# Shaping a nanobody against a LytTR family regulator

The target is a LytTR family transcriptional regulator from Spirosoma: MYMKKNLPKKQGIKHFEPHSVLYLTGDANYSRIHLLNGKVFLSSYNLKWFAQKWPSFLRLHKQALVNPAYVHHLSVAPTLQSASYVVMQDQVQLPISRRRVSGIVYHFRQV

The starting nanobody, numbered sequentially rather than by an antibody scheme: EVQLVESGGGLVQAGGSLRLSCVASGIKIENSTLAWYRQPPGNERDWVATILRTNTFYADSVKGRFTVSRDNAKNTLYLQMNSLEPEDTATYYCWDGKRKIWGQGTLVTVSS

All structures and binding effects here are computed predictions that only experiments could confirm.

## CDR2 and CDR3 against the target's loops

Upon F57→L in the binder's CDR2, the complex is predicted to form far less readily. In the parent, meaning the best design so far, F57 lies against target H19 and A69, whereas the mutant cannot be placed on the target with confidence. Leucine keeps the hydrophobic character but gives up the broad, flat ring, which suggests that shape matters here as well as greasiness.

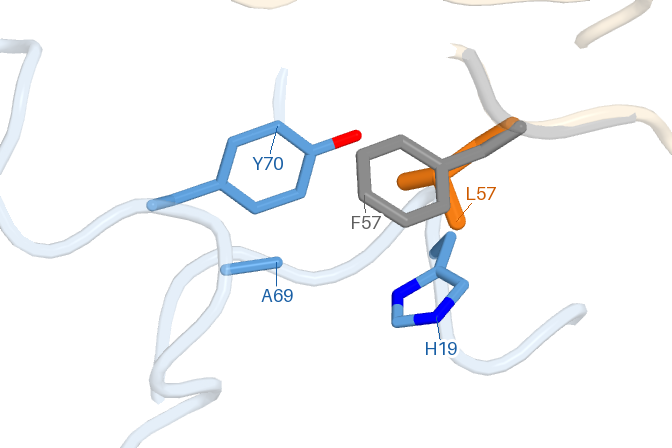
F57→L laid onto the parent's pose beside target H19, A69 and Y70, with the old side chain gray, the new one orange and target residues blue. Throughout, dashed lines are the polar contacts of just the one model drawn; the discussion ignores those that don't recur across predictions.

Relative to the parent, L52→N in CDR2 weakens the predicted association. L52 rests against target Q89, and asparagine trades that packing for a hydrogen bond to the backbone of target A69. Binder T33 also gains a hydrogen bond to target Q89, and binder W95 now meets target L36. These additions apparently do not repay the lost leucine, perhaps because polar groups must shed water before they can bond to each other.

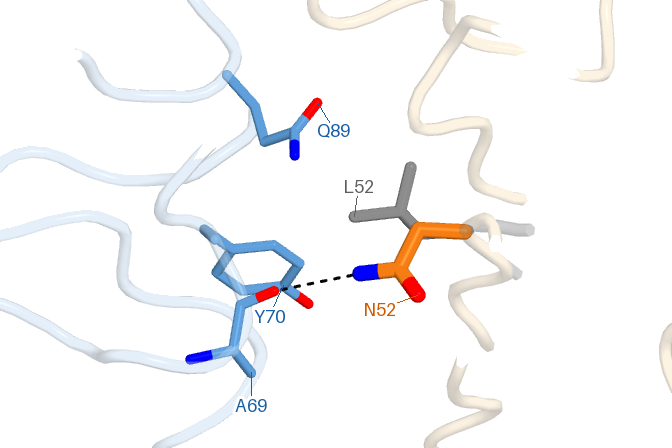
L52→N with target A69, Y70 and Q89.

With W95→V in CDR3, this binder is expected to grip the target far worse. The parent's tryptophan leans on target N37, while the mutant has no reliable bound model. Valine is short and branches next to the backbone, so it may simply fail to reach the target.

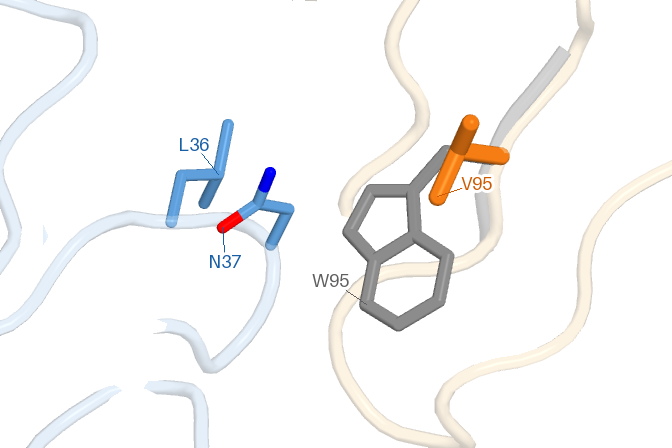
W95→V laid onto the parent's pose, with target L36 and N37.

All told, the T50→D mutant is predicted to bind much more weakly. In CDR2, T50 packs against target L36 and Y70 and also hydrogen-bonds to that tyrosine. No dependable arrangement emerges with aspartate. A likely difficulty is its charge, which is costly to bury beside a leucine and an aromatic ring.

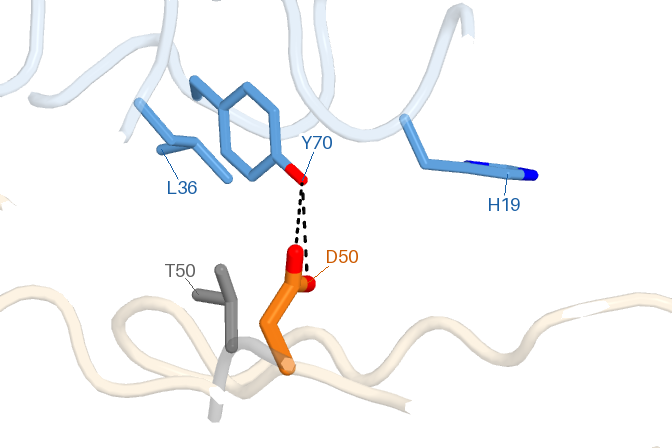
T50→D with target H19, L36 and Y70.

If we introduce L52→V, the prediction is looser binding. Valine keeps the leucine's contact with target Q89 and adds target Y70, while binder T33 picks up a hydrogen bond to Q89. The contacts do not explain the loss, a reminder that touching more residues need not mean fitting better.

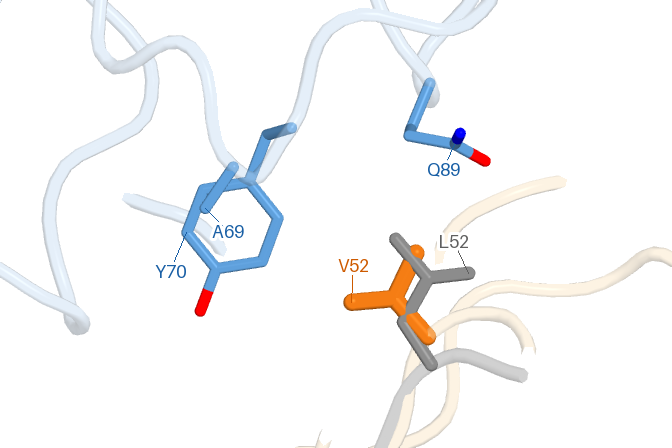
L52→V with target A69, Y70 and Q89.

Upon K100→L in CDR3, the modelled complex forms far less readily. K100 only grazes target D90 in the parent, yet without it the binder's position becomes uncertain. So faint a contact hardly accounts for so large an effect. One possibility is that the positive lysine and negative aspartate attract across a gap, which a neutral leucine cannot do.

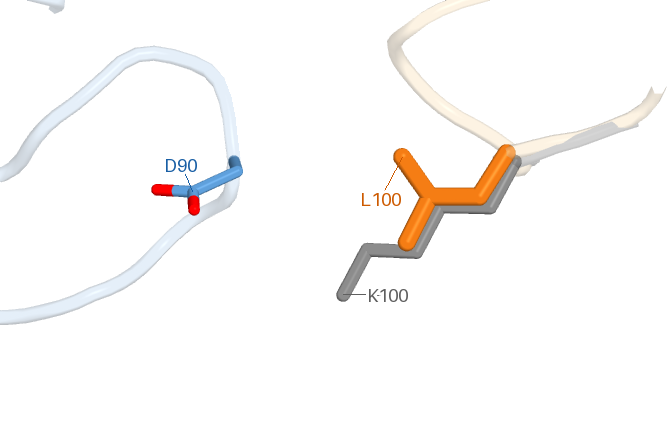
K100→L laid onto the parent's pose, with target D90.

Relative to the parent, T50→S weakens the computed association. Serine preserves the hydrogen bond to target Y70 but no longer packs against target L36 or Y70. New contacts elsewhere, from binder T33 to target Q89 and from binder W95 to target L36, do not make up the difference. Since serine is threonine without its methyl group, this comparison suggests that the methyl does useful work.

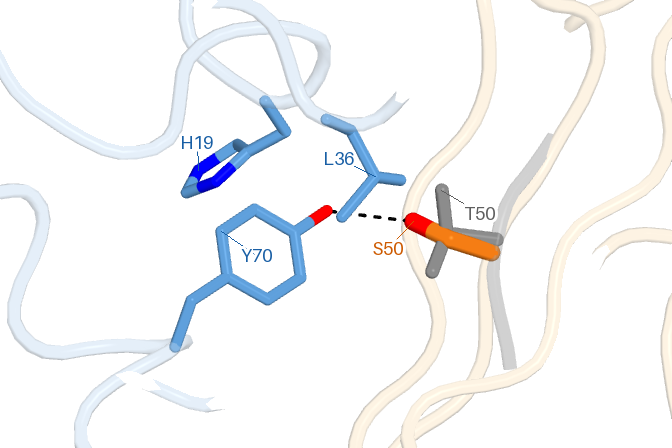
T50→S with target H19, L36 and Y70.

With L52→M, the binder's predicted grip is far worse. Leucine's contact with target Q89 gives way to a complex too uncertain to interpret. Methionine is hydrophobic too, but longer and more flexible. Taken with asparagine and valine, it suggests that this site prefers leucine's particular length and branching.

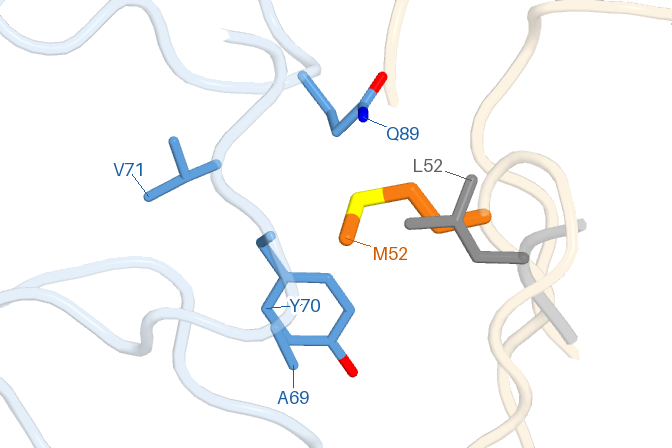
L52→M with target A69, Y70, V71 and Q89.

## CDR1 and CDR2 around target Y70

All told, the T33→V mutant, altered in CDR1, is predicted to bind more strongly. Threonine packs only against target Y70, whereas valine reaches target L36 and Q89 as well, and binder F57 now also meets Y70. The two side chains have nearly the same shape, with a methyl replacing a hydroxyl, so the gain probably comes from presenting a nonpolar surface to L36 and Y70. This mutant replaces the starting nanobody as the parent.

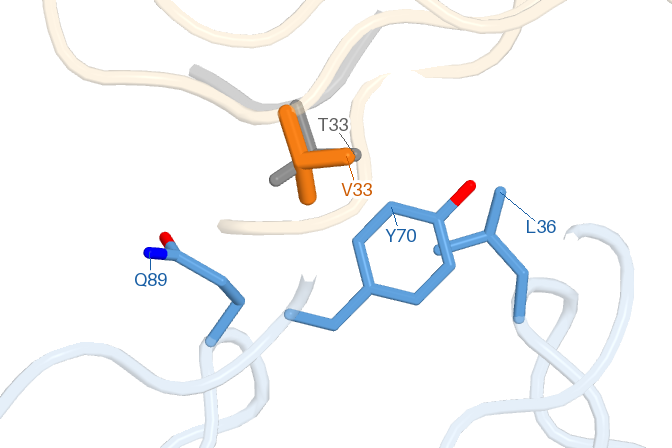
T33→V with target L36, Y70 and Q89.

If we introduce V33→Y, we can expect much looser binding. Tyrosine still touches target L36 and Q89 but loses the valine's contact with target Y70. Its large ring seems unable to settle where a compact side chain sits comfortably. The parent keeps V33.

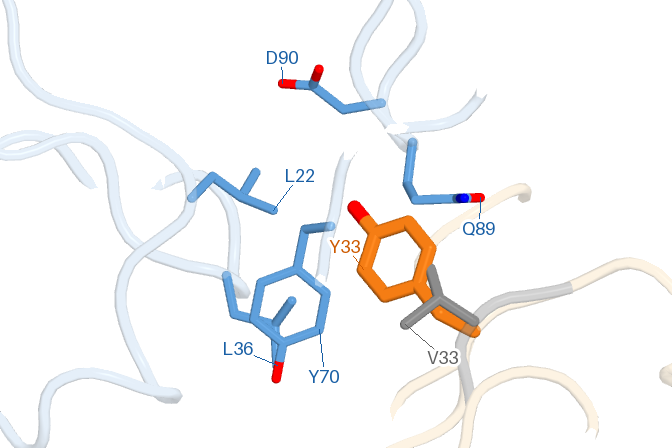
V33→Y with target L22, L36, Y70, Q89 and D90.

Upon F57→L, now in the parent carrying V33, the complex is again predicted to form far less readily. Here the phenylalanine spans target H19, A69 and Y70, and leucine once more leaves no trustworthy bound structure. The improved packing at binder position 33 evidently does not make this ring dispensable.

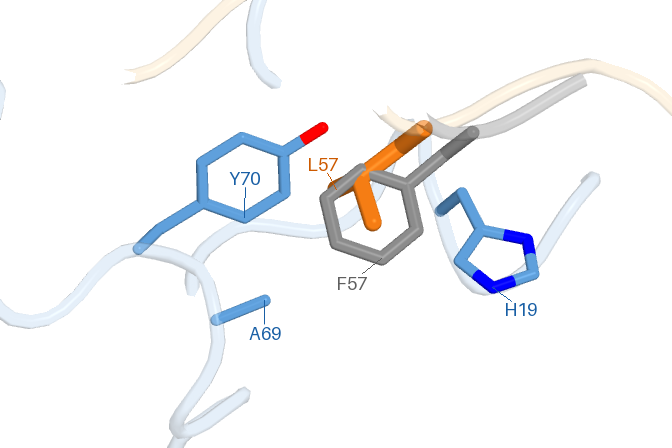
F57→L with target H19, A69 and Y70.

## CDR3 along target L36, N37 and G38

Relative to the parent, W95→L strengthens the predicted association. In this parent, tryptophan packs against target L36 and N37 and hydrogen-bonds to the backbone of L36. Leucine retains the packing, and binder K100 now supplies a hydrogen bond to that backbone while lying against target G38. Binder K98 also gains contact with target Q91, although binder T50 loses touch with L36.

A plausible reading is that leucine is long enough to reach the target, as the earlier valine may not be, yet small enough to let the rest of CDR3 come closer. The change is carried forward, so the parent now has V33 and L95.

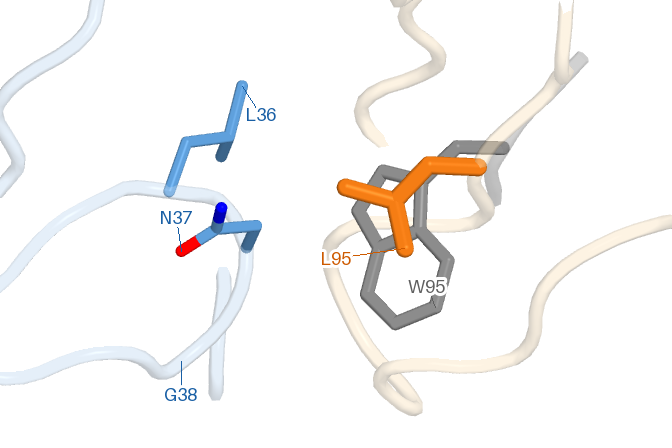
W95→L with target L36, N37 and G38.

With L95→Y, the modelled binder grips the target worse. Tyrosine keeps the packing against target L36 and N37 and, like tryptophan, hydrogen-bonds to the L36 backbone. Meanwhile, binder K100 loses its own bond to that backbone and its contact with target G38. This supports the idea that an aromatic ring at position 95 keeps the lysine from a more useful placement. A side chain has to be judged by what it does to its neighbors too.

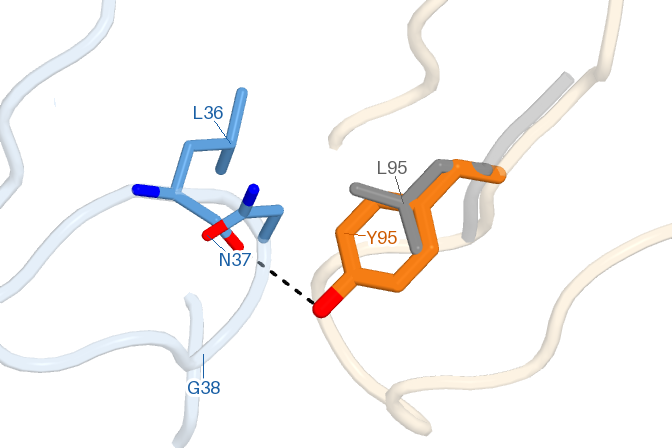
L95→Y with target L36, N37 and G38.

## CDR2 beside target E17 and H19

All told, the A59→K mutant is predicted to bind about as well as the parent. Both alanine and lysine rest against target E17, and no salt bridge appears despite the opposite charges. The lysine's flexible tip may remain in water, where it would add little. The parent retains A59.

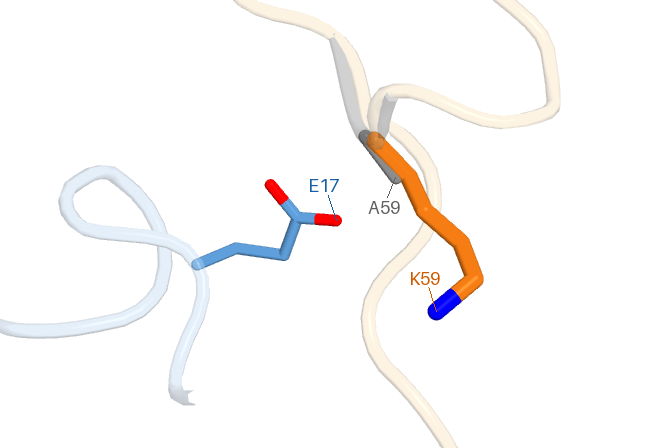
A59→K with target E17.

If we introduce F57→E, the computed result is much looser binding. Glutamate stays against target H19 and forms a hydrogen bond to it, but gives up the ring's contacts with target A69 and Y70. In the binder's framework, Y37 also loses its hydrogen bond to the backbone of target N37. A polar link to the histidine appears to be a poor exchange for broad packing.

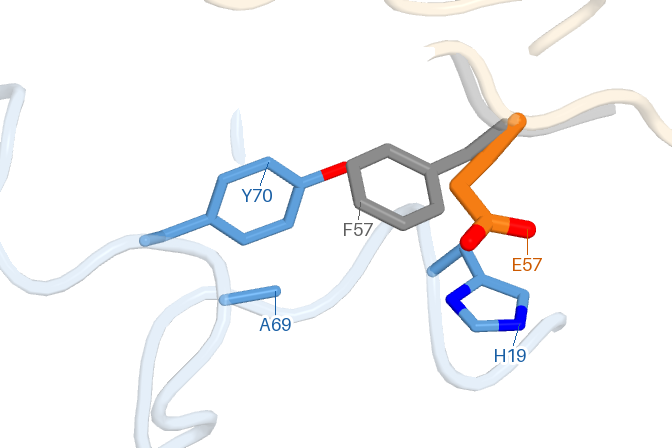
F57→E with target H19, A69 and Y70.

Upon F57→D, the complex is expected to form far less readily. This mutant finds no convincing position on the target, so there are no new contacts to read. Aspartate carries glutamate's charge on a shorter arm and presumably cannot cover target H19, A69 and Y70 as the ring does.

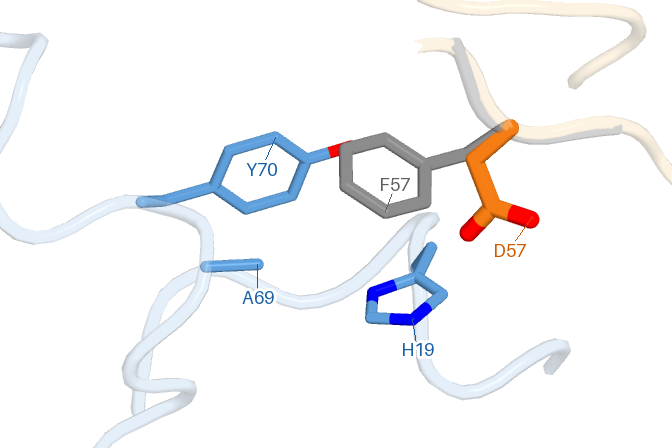
F57→D laid onto the parent's pose, with target H19, A69 and Y70.

Relative to the parent, F57→S greatly weakens the modelled association. Serine touches target H19 but not A69 or Y70, and binder T50 loses its hydrogen bond to Y70. Because serine and leucine are both neutral, charge alone cannot explain the losses at position 57. What every replacement shares is the absence of the aromatic ring, making that the likeliest cause.

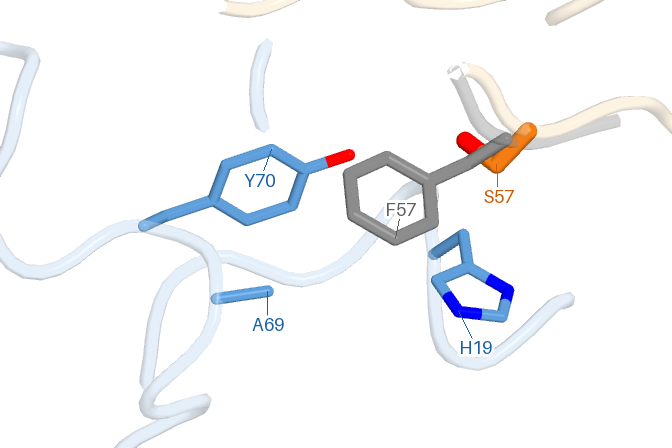
F57→S with target H19, A69 and Y70.

## CDR1 near target L36 and CDR3 near target Q91

With A35→Y in CDR1, this binder is predicted to grip the target far worse. The alanine only brushes target L36, and the tyrosine mutant yields no credible complex. A light contact does not necessarily mean spare room, and the much larger ring may crowd either the target or the binder's own neighboring side chains.

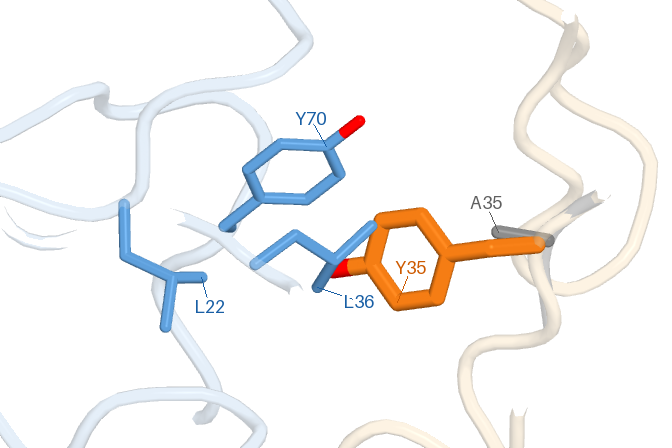
A35→Y laid onto the parent's pose, with target L22, L36 and Y70.

All told, the K98→R mutant shows about the same predicted binding as the parent. At this CDR3 position, arginine lies against target Q91 just as lysine does. Both are long and positively charged, and arginine's extra capacity for hydrogen bonding seems to go unused. The parent keeps K98.

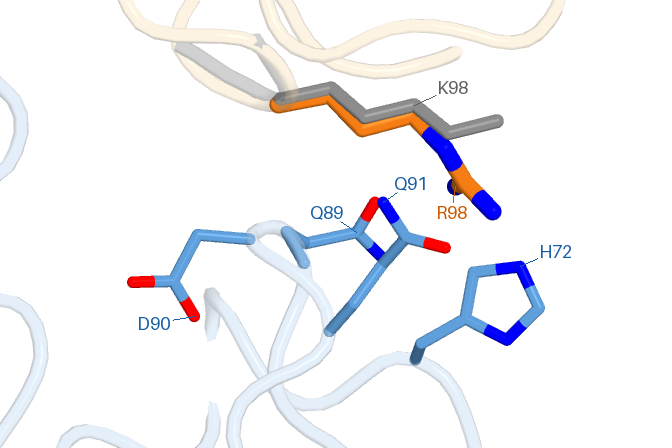
K98→R with target H72, Q89, D90 and Q91.

## The interface as a whole

The best design carries T33→V and W95→L and is predicted to bind far more strongly than the starting nanobody: EVQLVESGGGLVQAGGSLRLSCVASGIKIENSVLAWYRQPPGNERDWVATILRTNTFYADSVKGRFTVSRDNAKNTLYLQMNSLEPEDTATYYCLDGKRKIWGQGTLVTVSS

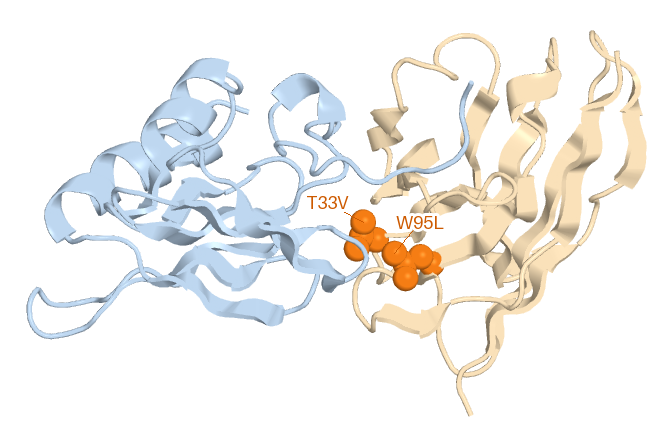
The whole final complex, with the target pale blue, the binder pale orange and the side chains changed by T33→V and W95→L as orange spheres.

In this confidently modelled complex, the predictions favor closely fitted, largely nonpolar side chains against target H19, L36, A69, Y70 and Q89. On the binder, that means a compact valine at 33, leucine at 52 and the phenylalanine ring at 57. Threonine suits position 50, where it offers target Y70 both packing and a hydrogen bond.

Along target L36 to G38, they favor a medium-sized hydrophobic residue, leucine, at binder position 95, together with lysine at 100. In the final model, that lysine bonds to the target's L36 backbone, lies along N37 and G38, and forms a salt bridge with D90. The binder's framework completes the surface, with Y37 and W102 at target N37, W47 against target E17, H19 and S20, and the D60 backbone bonded to target E17, although no mutant probes these residues. Binder positions 59 and 98 look more tolerant, accepting lysine and arginine respectively with no clear gain.

The predictions argue against bulky rings at binder positions 33 and 35, aspartate or serine at 50, and either an aromatic residue or a short valine at 95. They also favor leaving L52, F57 and K100 in place, and they warn against giving up well-fitted packing merely to gain a hydrogen bond.